A helical minibinder against a Bacteroidales ATPase

We start from a 76-residue minibinder that lays two helices against its target, a putative ATPase of the AAA+ superfamily from Bacteroidales, or possibly one domain of it. Every structure and every verdict on binding here is computed, and none is measured.

Target sequence: MKFVDRIDEAARLKDALAREKSSLVVMYGRRRLGKSTLIKRVLSDTDVYFLADRSEGQHQRILLAKVIAQVFSDFDKLTYPDWESIFRAVNYRTDKRFTLCLDEFPYLVEQSPELPSVLQKLVDEKLLKYNLVLCGSSQNMMYGLFLDSTAPLYGRADDSLILLHLYMGVLMK

Starting binder: HLTNEEKIALLDEKFQEKNKKFKKKAEEMDEEEREEIKTKLMEHGFAFQRARRKNDYEEAKKYMDKMLELMNEVLQ

Co-folded model of the target and the binder:
Amino acid sequence: MKFVDRIDEAARLKDALAREKSSLVVMYGRRRLGKSTLIKRVLSDTDVYFLADRSEGQHQRILLAKVIAQVFSDFDKLTYPDWESIFRAVNYRTDKRFTLCLDEFPYLVEQSPELPSVLQKLVDEKLLKYNLVLCGSSQNMMYGLFLDSTAPLYGRADDSLILLHLYMGVLMK
Amino acid sequence: HLTNEEKIALLDEKFQEKNKKFKKKAEEMDEEEREEIKTKLMEHGFAFQRARRKNDYEEAKKYMDKMLELMNEVLQ
Repeated sequence: MKFVDRIDEAARLKDALAREKSSLVVMYGRRRLGKSTLIKRVLSDTDVYFLADRSEGQHQRILLAKVIAQVFSDFDKLTYPDWESIFRAVNYRTDKRFTLCLDEFPYLVEQSPELPSVLQKLVDEKLLKYNLVLCGSSQNMMYGLFLDSTAPLYGRADDSLILLHLYMGVLMK
Repeated sequence: HLTNEEKIALLDEKFQEKNKKFKKKAEEMDEEEREEIKTKLMEHGFAFQRARRKNDYEEAKKYMDKMLELMNEVLQ
């Protein structure tokens, strides 16, 4: 896949992340459609991209803290007992606009079912000082997390991006 | 007289009622057909939410109608 064919998607993501207020952005794209490549090209070197695995929740937080420590030194010298604590800790480390991307967000929810409610609280109370990008490649999981009104994050995305399969003749027209 | 917010909330209620039926039917669908339709619903659903944040009833209705049309095709 070429970035030339995704110029509009990159511009939309950049615009969403450049707003004065912090944004919650949701991205969906099947594997191999260039979602992670697009995100990494848009993020700056002071932003964080984290790809979740399916390990248990405390280990997922340890891995996230290590990735964050690449930008905010010593971030991984603390243990974060829950998701709220790690998200709020990032607030105290940034003095600039900052984006945290959680790729394969549904894998985090599988291990920590409370996570959508934690984020709902943080978003509704305006307690995050940075941009949050939540990504997934499972259409069924992302549909359930963001389009079902019983889901805590329903209606909370400030912007969204869906990466479609590119047929050169169809998508370029 | 209903406000745009109230009219949009009624659209959302109609979607949620039909979505319950659609989700059950979708479990019976071929995996690739299900993914194609749910991806289109996600695209329109997020567009609906953007219109809702702008309190734009006409735009919200446009995307809701597209979602309902897709779901009706599956449910019939």

The binder's first helix runs along the target's Y154, S149, Y143 and D148, meeting them with D12, Q16, N19 and K23 respectively. On the second helix, M42 and F46 rest on a largely hydrophobic patch that includes the target's V26, Y28, M142, F146 and L147. Polar contacts lie to either side: the binder's E35 and K38 near the target's R30, Q139 and N140, and its Q49, R50 and R53 along the stretch from Y154 to S160. Each variant is built on the best design so far, which we call the parent, and is compared with it.

We begin with N19→F, E32→Y and R53→M, and the prediction is a much worse binder. In the parent, N19 hydrogen-bonds to the target's Y143, R53 bonds to the backbone of the target's A157 and D158, and E32 has no lasting contact. Neither phenylalanine nor methionine can replace those bonds, which may be the trouble. But the variant cannot be placed reliably on the target, so we cannot single out an edit.

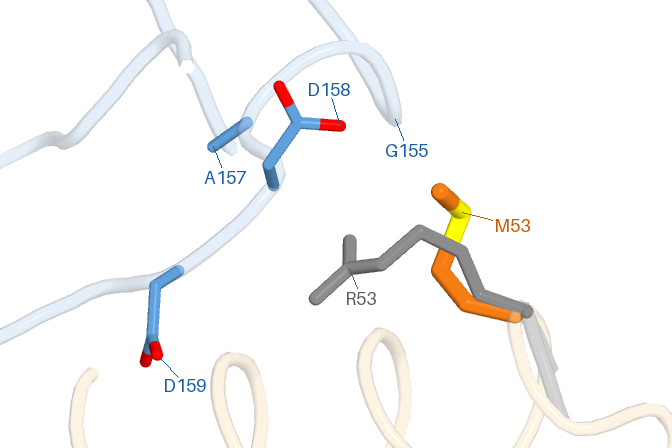
R53→M, with the variant laid onto the parent's pose near the target's A157 and D158; in the close-ups, old side chains are gray, new ones orange and target residues blue. Here and below, any dashes link polar atoms that lie close in one sampled model; the text follows the consensus of the predictions, so the two can differ.

Next is Q49→Y, which is predicted to bind far more weakly than the parent. The glutamine, on the second helix, hydrogen-bonds to the target's Y154 and lies against G155. With tyrosine, no trustworthy binding arrangement emerges. This edit comes alone, so the loss belongs to position 49, and a plausible reading is that a rigid ring fits poorly so close to the target's loop.

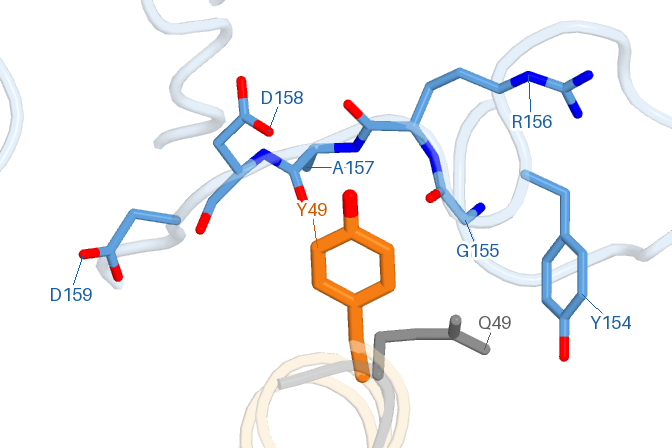
Q49→Y, with the variant laid onto the parent's pose beside the target's Y154, G155 and R156.

The variant with F15→Y, E43→G and R50→E shows reduced predicted binding. Y15 gains hydrogen bonds to the target's Y143 and the L147 backbone, residues that F15 only grazed. E50 turns an unfavorable approach to the target's R12 into a salt bridge, but loses the bond to S160 and sits near the like-charged D159. G43 removes a side chain that made little contact, though glycine tends to destabilize a helix. Either cost might outweigh the new bonds.

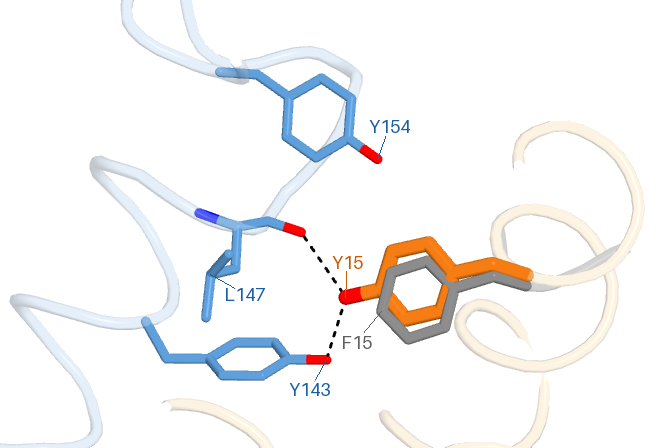
F15→Y beside the target's Y143, L147 and Y154.

With K38→L, predicted binding surpasses that of the parent. The lysine, on the second helix, lay against the target's Q139 and Y143 and hydrogen-bonded to N140. Leucine gives up that bond but nestles against all three. Elsewhere, the binder's E43 meets the target's I162, and Q49 trades its bond to Y154 for one to the F146 backbone. The likely lesson is that a compact nonpolar side chain suits this spot beside an aromatic ring better than a charged one. We carry L38 forward.

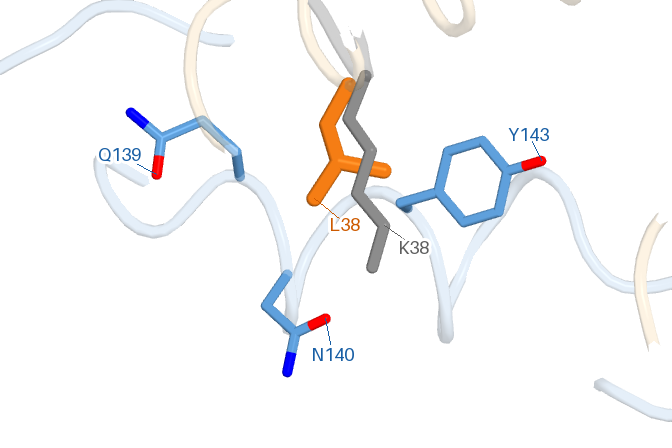
K38→L among the target's Q139, N140 and Y143.

Now take E35→Q, L38→F and M42→E: a much worse binder, by prediction. The model finds no dependable placement, so we reason from the parent. Glutamine cannot keep E35's salt bridge to the target's R30, and phenylalanine adds bulk where leucine already fits. Glutamate brings a charge to where M42 touches the target's Y28, Q139, M142, Y143 and L147. Burying that charge is probably costly, though the three edits cannot be separated.

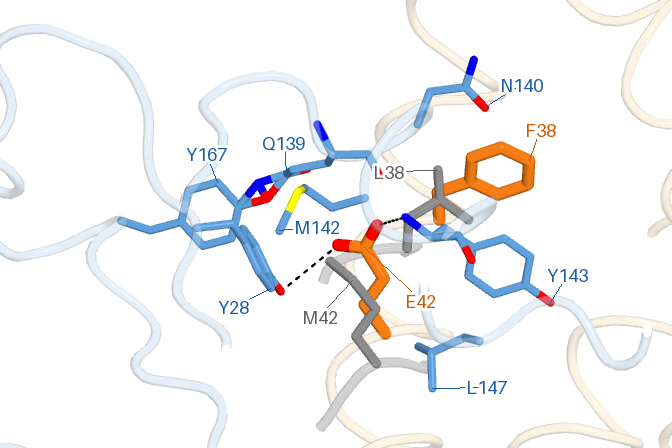
M42→E and L38→F near the target's Y28, Q139, M142, Y143 and L147.

Set against the parent, E35→Q, M42→K and Q49→L together are predicted to be far weaker. Again the binder's position is uncertain. We have now tried both signs of charge at 42, and the greasy surroundings would be expected to suit neither. However, this variant also removes the charge at 35 and the amide through which Q49 bonds to the target's F146 backbone.

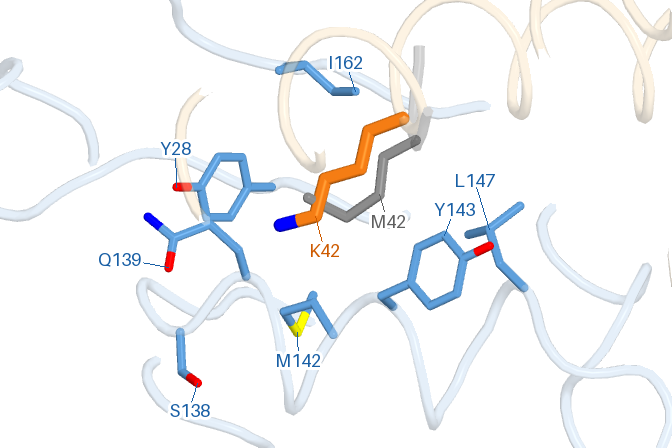
M42→K, with the variant laid onto the parent's pose near the target's Y28, M142, Y143 and L147.

The variant combining N19→R, E35→Q and R53→I shows sharply reduced binding in the prediction. It has no reliable pose from which to read new contacts. The edits disturb three separate polar attachments, to the target's Y143, its R30, and its backbone at A157 and D158. E35→Q has now appeared in three poor variants, but always in company, so its own effect remains unknown.

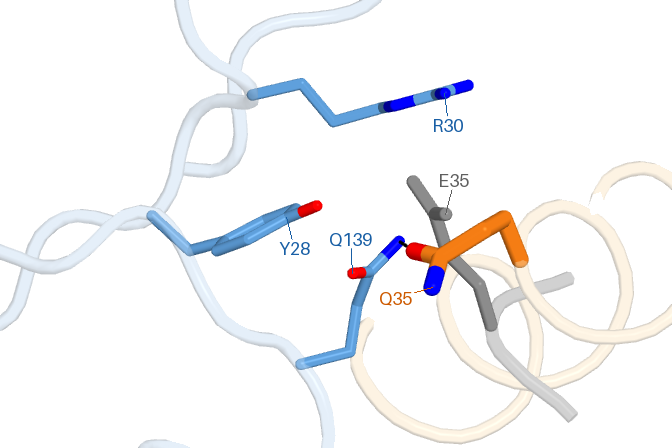
E35→Q near the target's Y28, R30 and Q139.

For Q16→K, Q49→R and R53→K, predicted binding trails far behind the parent's. K16 still touches the target's S149 but loses the hydrogen bond to its backbone. R49 stays against G155 but loses the bond to the F146 backbone, and K53 holds no consistent contact. The binder's M42 and F46 also shed some packing. Losing several backbone bonds at once may loosen the whole interface.

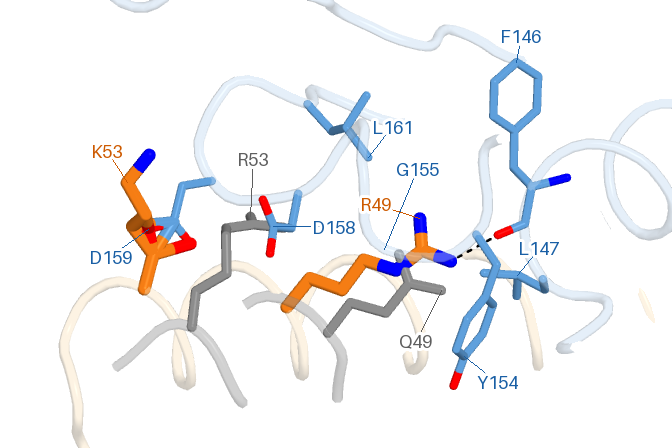
Q49→R and R53→K near the target's F146, Y154, G155 and D158.

Then come E32→D, E35→D and Q49→R, giving a much worse predicted binder. The shorter D32 no longer brushes the target's R30, and D35 loses the salt bridge to it while staying against Q139. This time R49 keeps the bond to the F146 backbone and leans on the target's Y154, while the binder's D12 loses its packing against that ring. Arginine at 49 is common to this variant and the previous one, which makes it a suspect without isolating it.

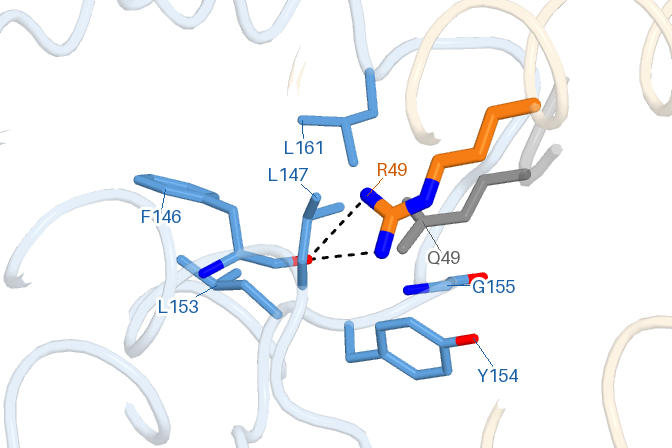
Q49→R near the target's F146, Y154 and G155.

Compared with the parent, the variant with N19→M, K23→R and F46→L is predicted to be far weaker. M19 touches the target's Y143 without the hydrogen bond. R23 exchanges the salt bridge to D148 for contacts with N140 and Y143. L46 keeps L147 and S160 and reaches I162, but loses V26 and F146, and the binder's L38 and L41 both come away from Y143. A smaller side chain at 46 may underfill the hydrophobic patch, although the other edits could contribute.

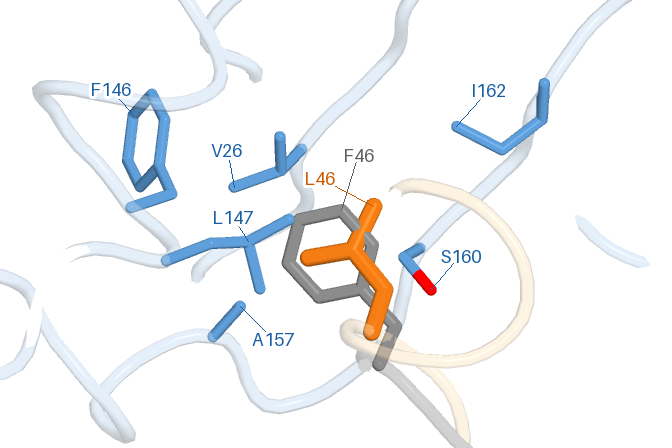
F46→L among the target's V26, F146, L147, S160 and I162.

The variant with K23→R, H44→N and R53→K shows improved predicted binding. Here R23 keeps the salt bridge to the target's D148 while also bonding to N140 and lying against Y143, a span that suits arginine's broad guanidinium group. K53 bonds to the A157 backbone and forms a salt bridge with D158. Position 44 stays clear of the target before and after. The binder's N19 gains a bond to D148, and E35 leaves R30 for the backbone of Q139 and N140. Both R23 and K53 appeared earlier in poor variants, so an edit should not be judged by its companions. All three edits pass into the new parent, with no way to divide the credit.

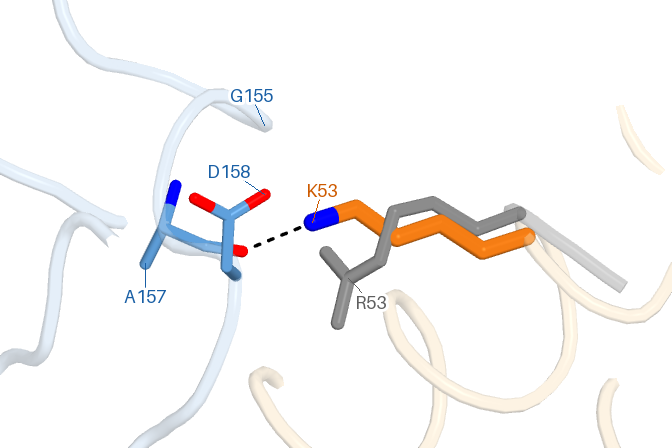
R53→K beside the target's G155, A157 and D158.

With F46→H alone, predicted binding falls short of the parent's. Histidine hydrogen-bonds to the target's Y28 and still meets L147 and S160, but it loses the packing that phenylalanine had with V26, Y28 and F146. Leucine also lost V26 and F146, so both variants suggest that this site prefers a large nonpolar ring. One new hydrogen bond apparently does not make up the difference.

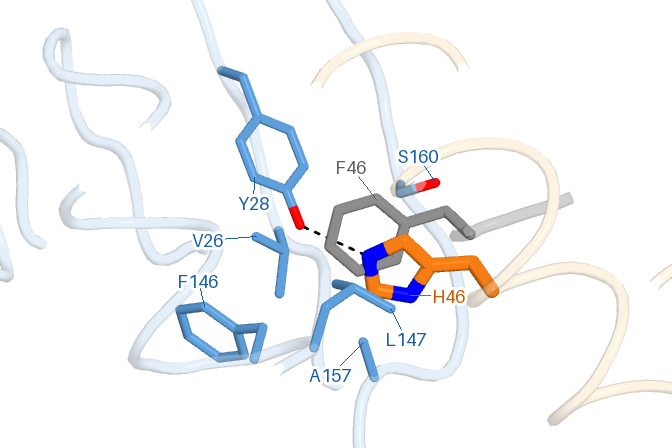
F46→H among the target's V26, Y28, F146, L147 and S160.

Now Q16→W, M42→L and Q49→T: the computed result is a much worse binder. L42 touches the same target residues as methionine, and T49 stays against G155, so their contacts explain little. The clearest change is at W16, which rests on the target's S149 but loses both of glutamine's hydrogen bonds to it. The binder's N19 also loses its bond to D148, and E35 returns to R30. As with lysine at 16, the loss of bonding to S149 is a possible cause.

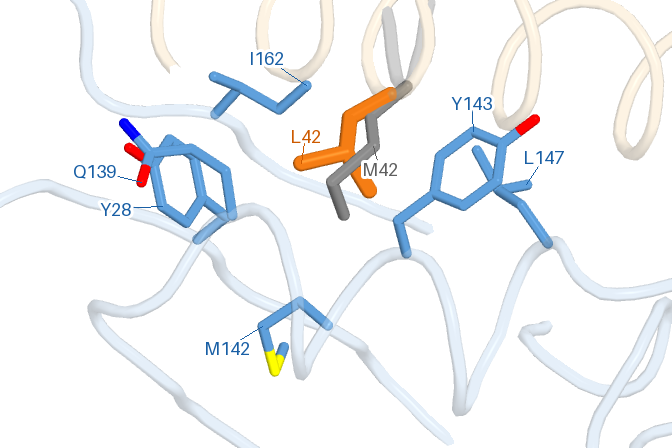
M42→L among the target's Y28, Q139, M142, Y143 and L147.

Against the parent, the variant with E5→K, E35→D and R52→Y is predicted to be stronger. Positions 5 and 52 have no lasting target contact in either form. D35 stays against the target's Q139 but gives up the backbone bonds to Q139 and N140. Elsewhere, the binder's R34 meets N140, T39 meets I162, and Q49 bonds to the G155 backbone. A small adjustment in how the second helix sits might be responsible, but the edited residues' own contacts do not explain the gain, and D35 was also part of a poor variant. We carry all three edits forward.

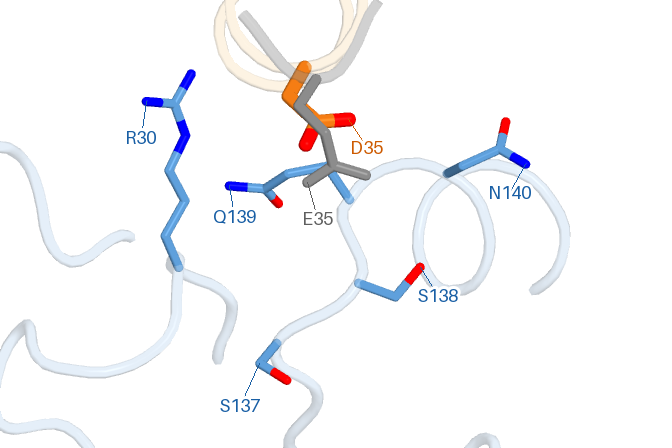
E35→D near the target's R30, Q139 and N140.

The N19→K variant shows greatly reduced predicted binding. Asparagine hydrogen-bonded to both Y143 and D148 on the target and lay against the tyrosine ring. Lysine keeps only D148, through a salt bridge. Further along the first helix, D12 loses the target's Y154 and Q16 loses its bond to the S149 backbone. The short amide seems to hold this helix in place, an inference that also fits the poor variants carrying phenylalanine, arginine and methionine here.

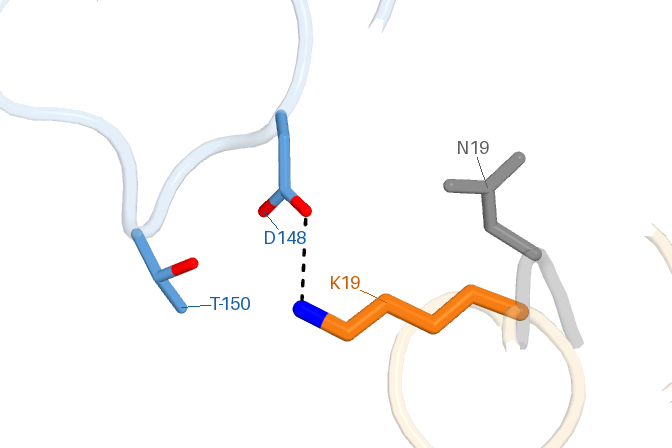
N19→K near the target's D148 and T150, with the parent laid onto the variant's pose.

With F22→M, predicted binding lags far behind the parent's. Phenylalanine only skimmed the target's Y143, whereas methionine makes fuller contact, and the binder's R23 gains a bond to the N140 backbone. Yet the same first-helix contacts disappear, D12 with Y154 and Q16 with the S149 backbone. The local contacts do not account for this. Perhaps F22 supports the binder's own fold and so positions the helix.

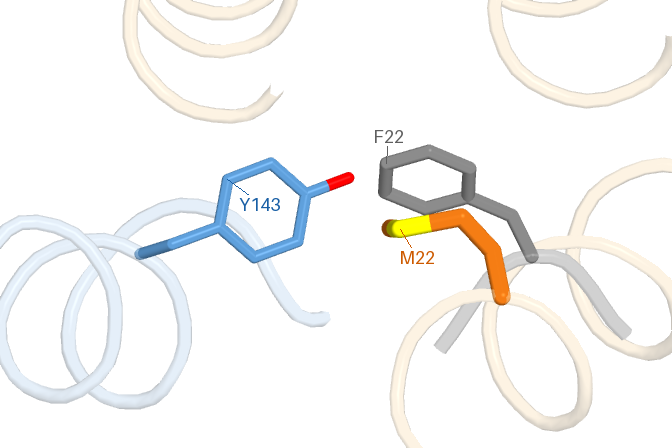
F22→M beside the target's Y143.

We turn to D12→N, D35→I and K53→R, and the prediction is a much worse binder. R53 reproduces lysine's bonds to the target's G155, A157 and D158. I35 stays against Q139 and adds R30, though the neighboring R34 and T39 each lose a contact. N12 loses its hold on the target's Y154 altogether, possibly because a neutral amide accepts a hydrogen bond less strongly than a carboxylate, and Q16 again loses the S149 backbone. This echoes the previous two variants, although the edit at 12 is not isolated.

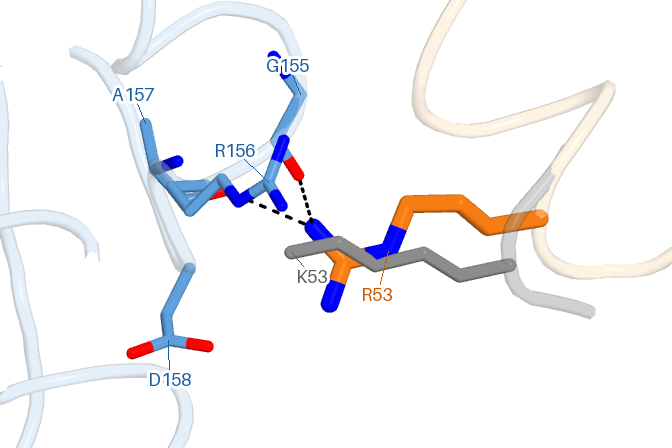
K53→R beside the target's G155, A157 and D158.

The best design overall is therefore the parent carrying E5→K, K23→R, E35→D, K38→L, H44→N, R52→Y and R53→K. It is predicted to bind far better than the starting design, and its interface is modelled with confidence.

Final binder: HLTNKEKIALLDEKFQEKNKKFRKKAEEMDEEERDEILTKLMENGFAFQRAYKKNDYEEAKKYMDKMLELMNEVLQ

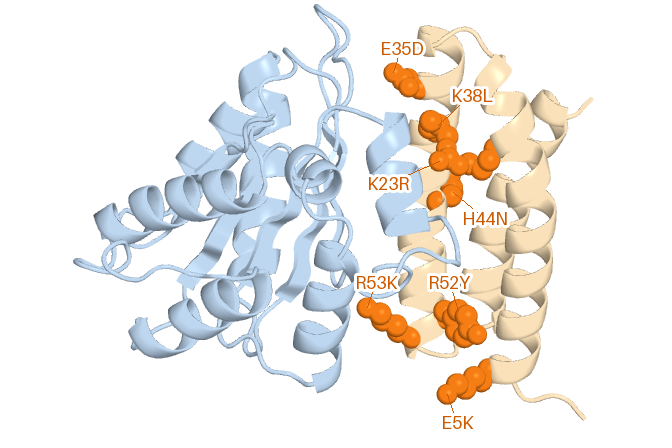
The whole final complex, with the target in pale blue, the binder in pale orange and the side chains that differ from the start as orange spheres.

So what does this target want from a binder? The predictions favor a nonpolar center on the second helix: leucine at 38 against the target's Q139, N140 and Y143, methionine at 42 across Y28, M142 and L147, and phenylalanine at 46 reaching V26 and F146. Variants with a charge at 42 or a smaller side chain at 46 all fare worse.

Around that center, the predictions favor closely fitted polar groups. On the first helix, these are D12 for the target's Y154, Q16 for S149, N19 for Y143 and D148, and R23 for N140 and D148, with F22 retained despite its slight contact. On the second, they are Q49 for the target's backbone at F146 and G155, and a positive side chain at 53 for A157 and D158. The evidence is most direct at 19, 22, 38, 46 and 49, where single edits were tried. The modelled results argue against replacing the amides at 19 and 49, and against accepting a new local contact when the first helix loses its grip on Y154 and S149 in exchange.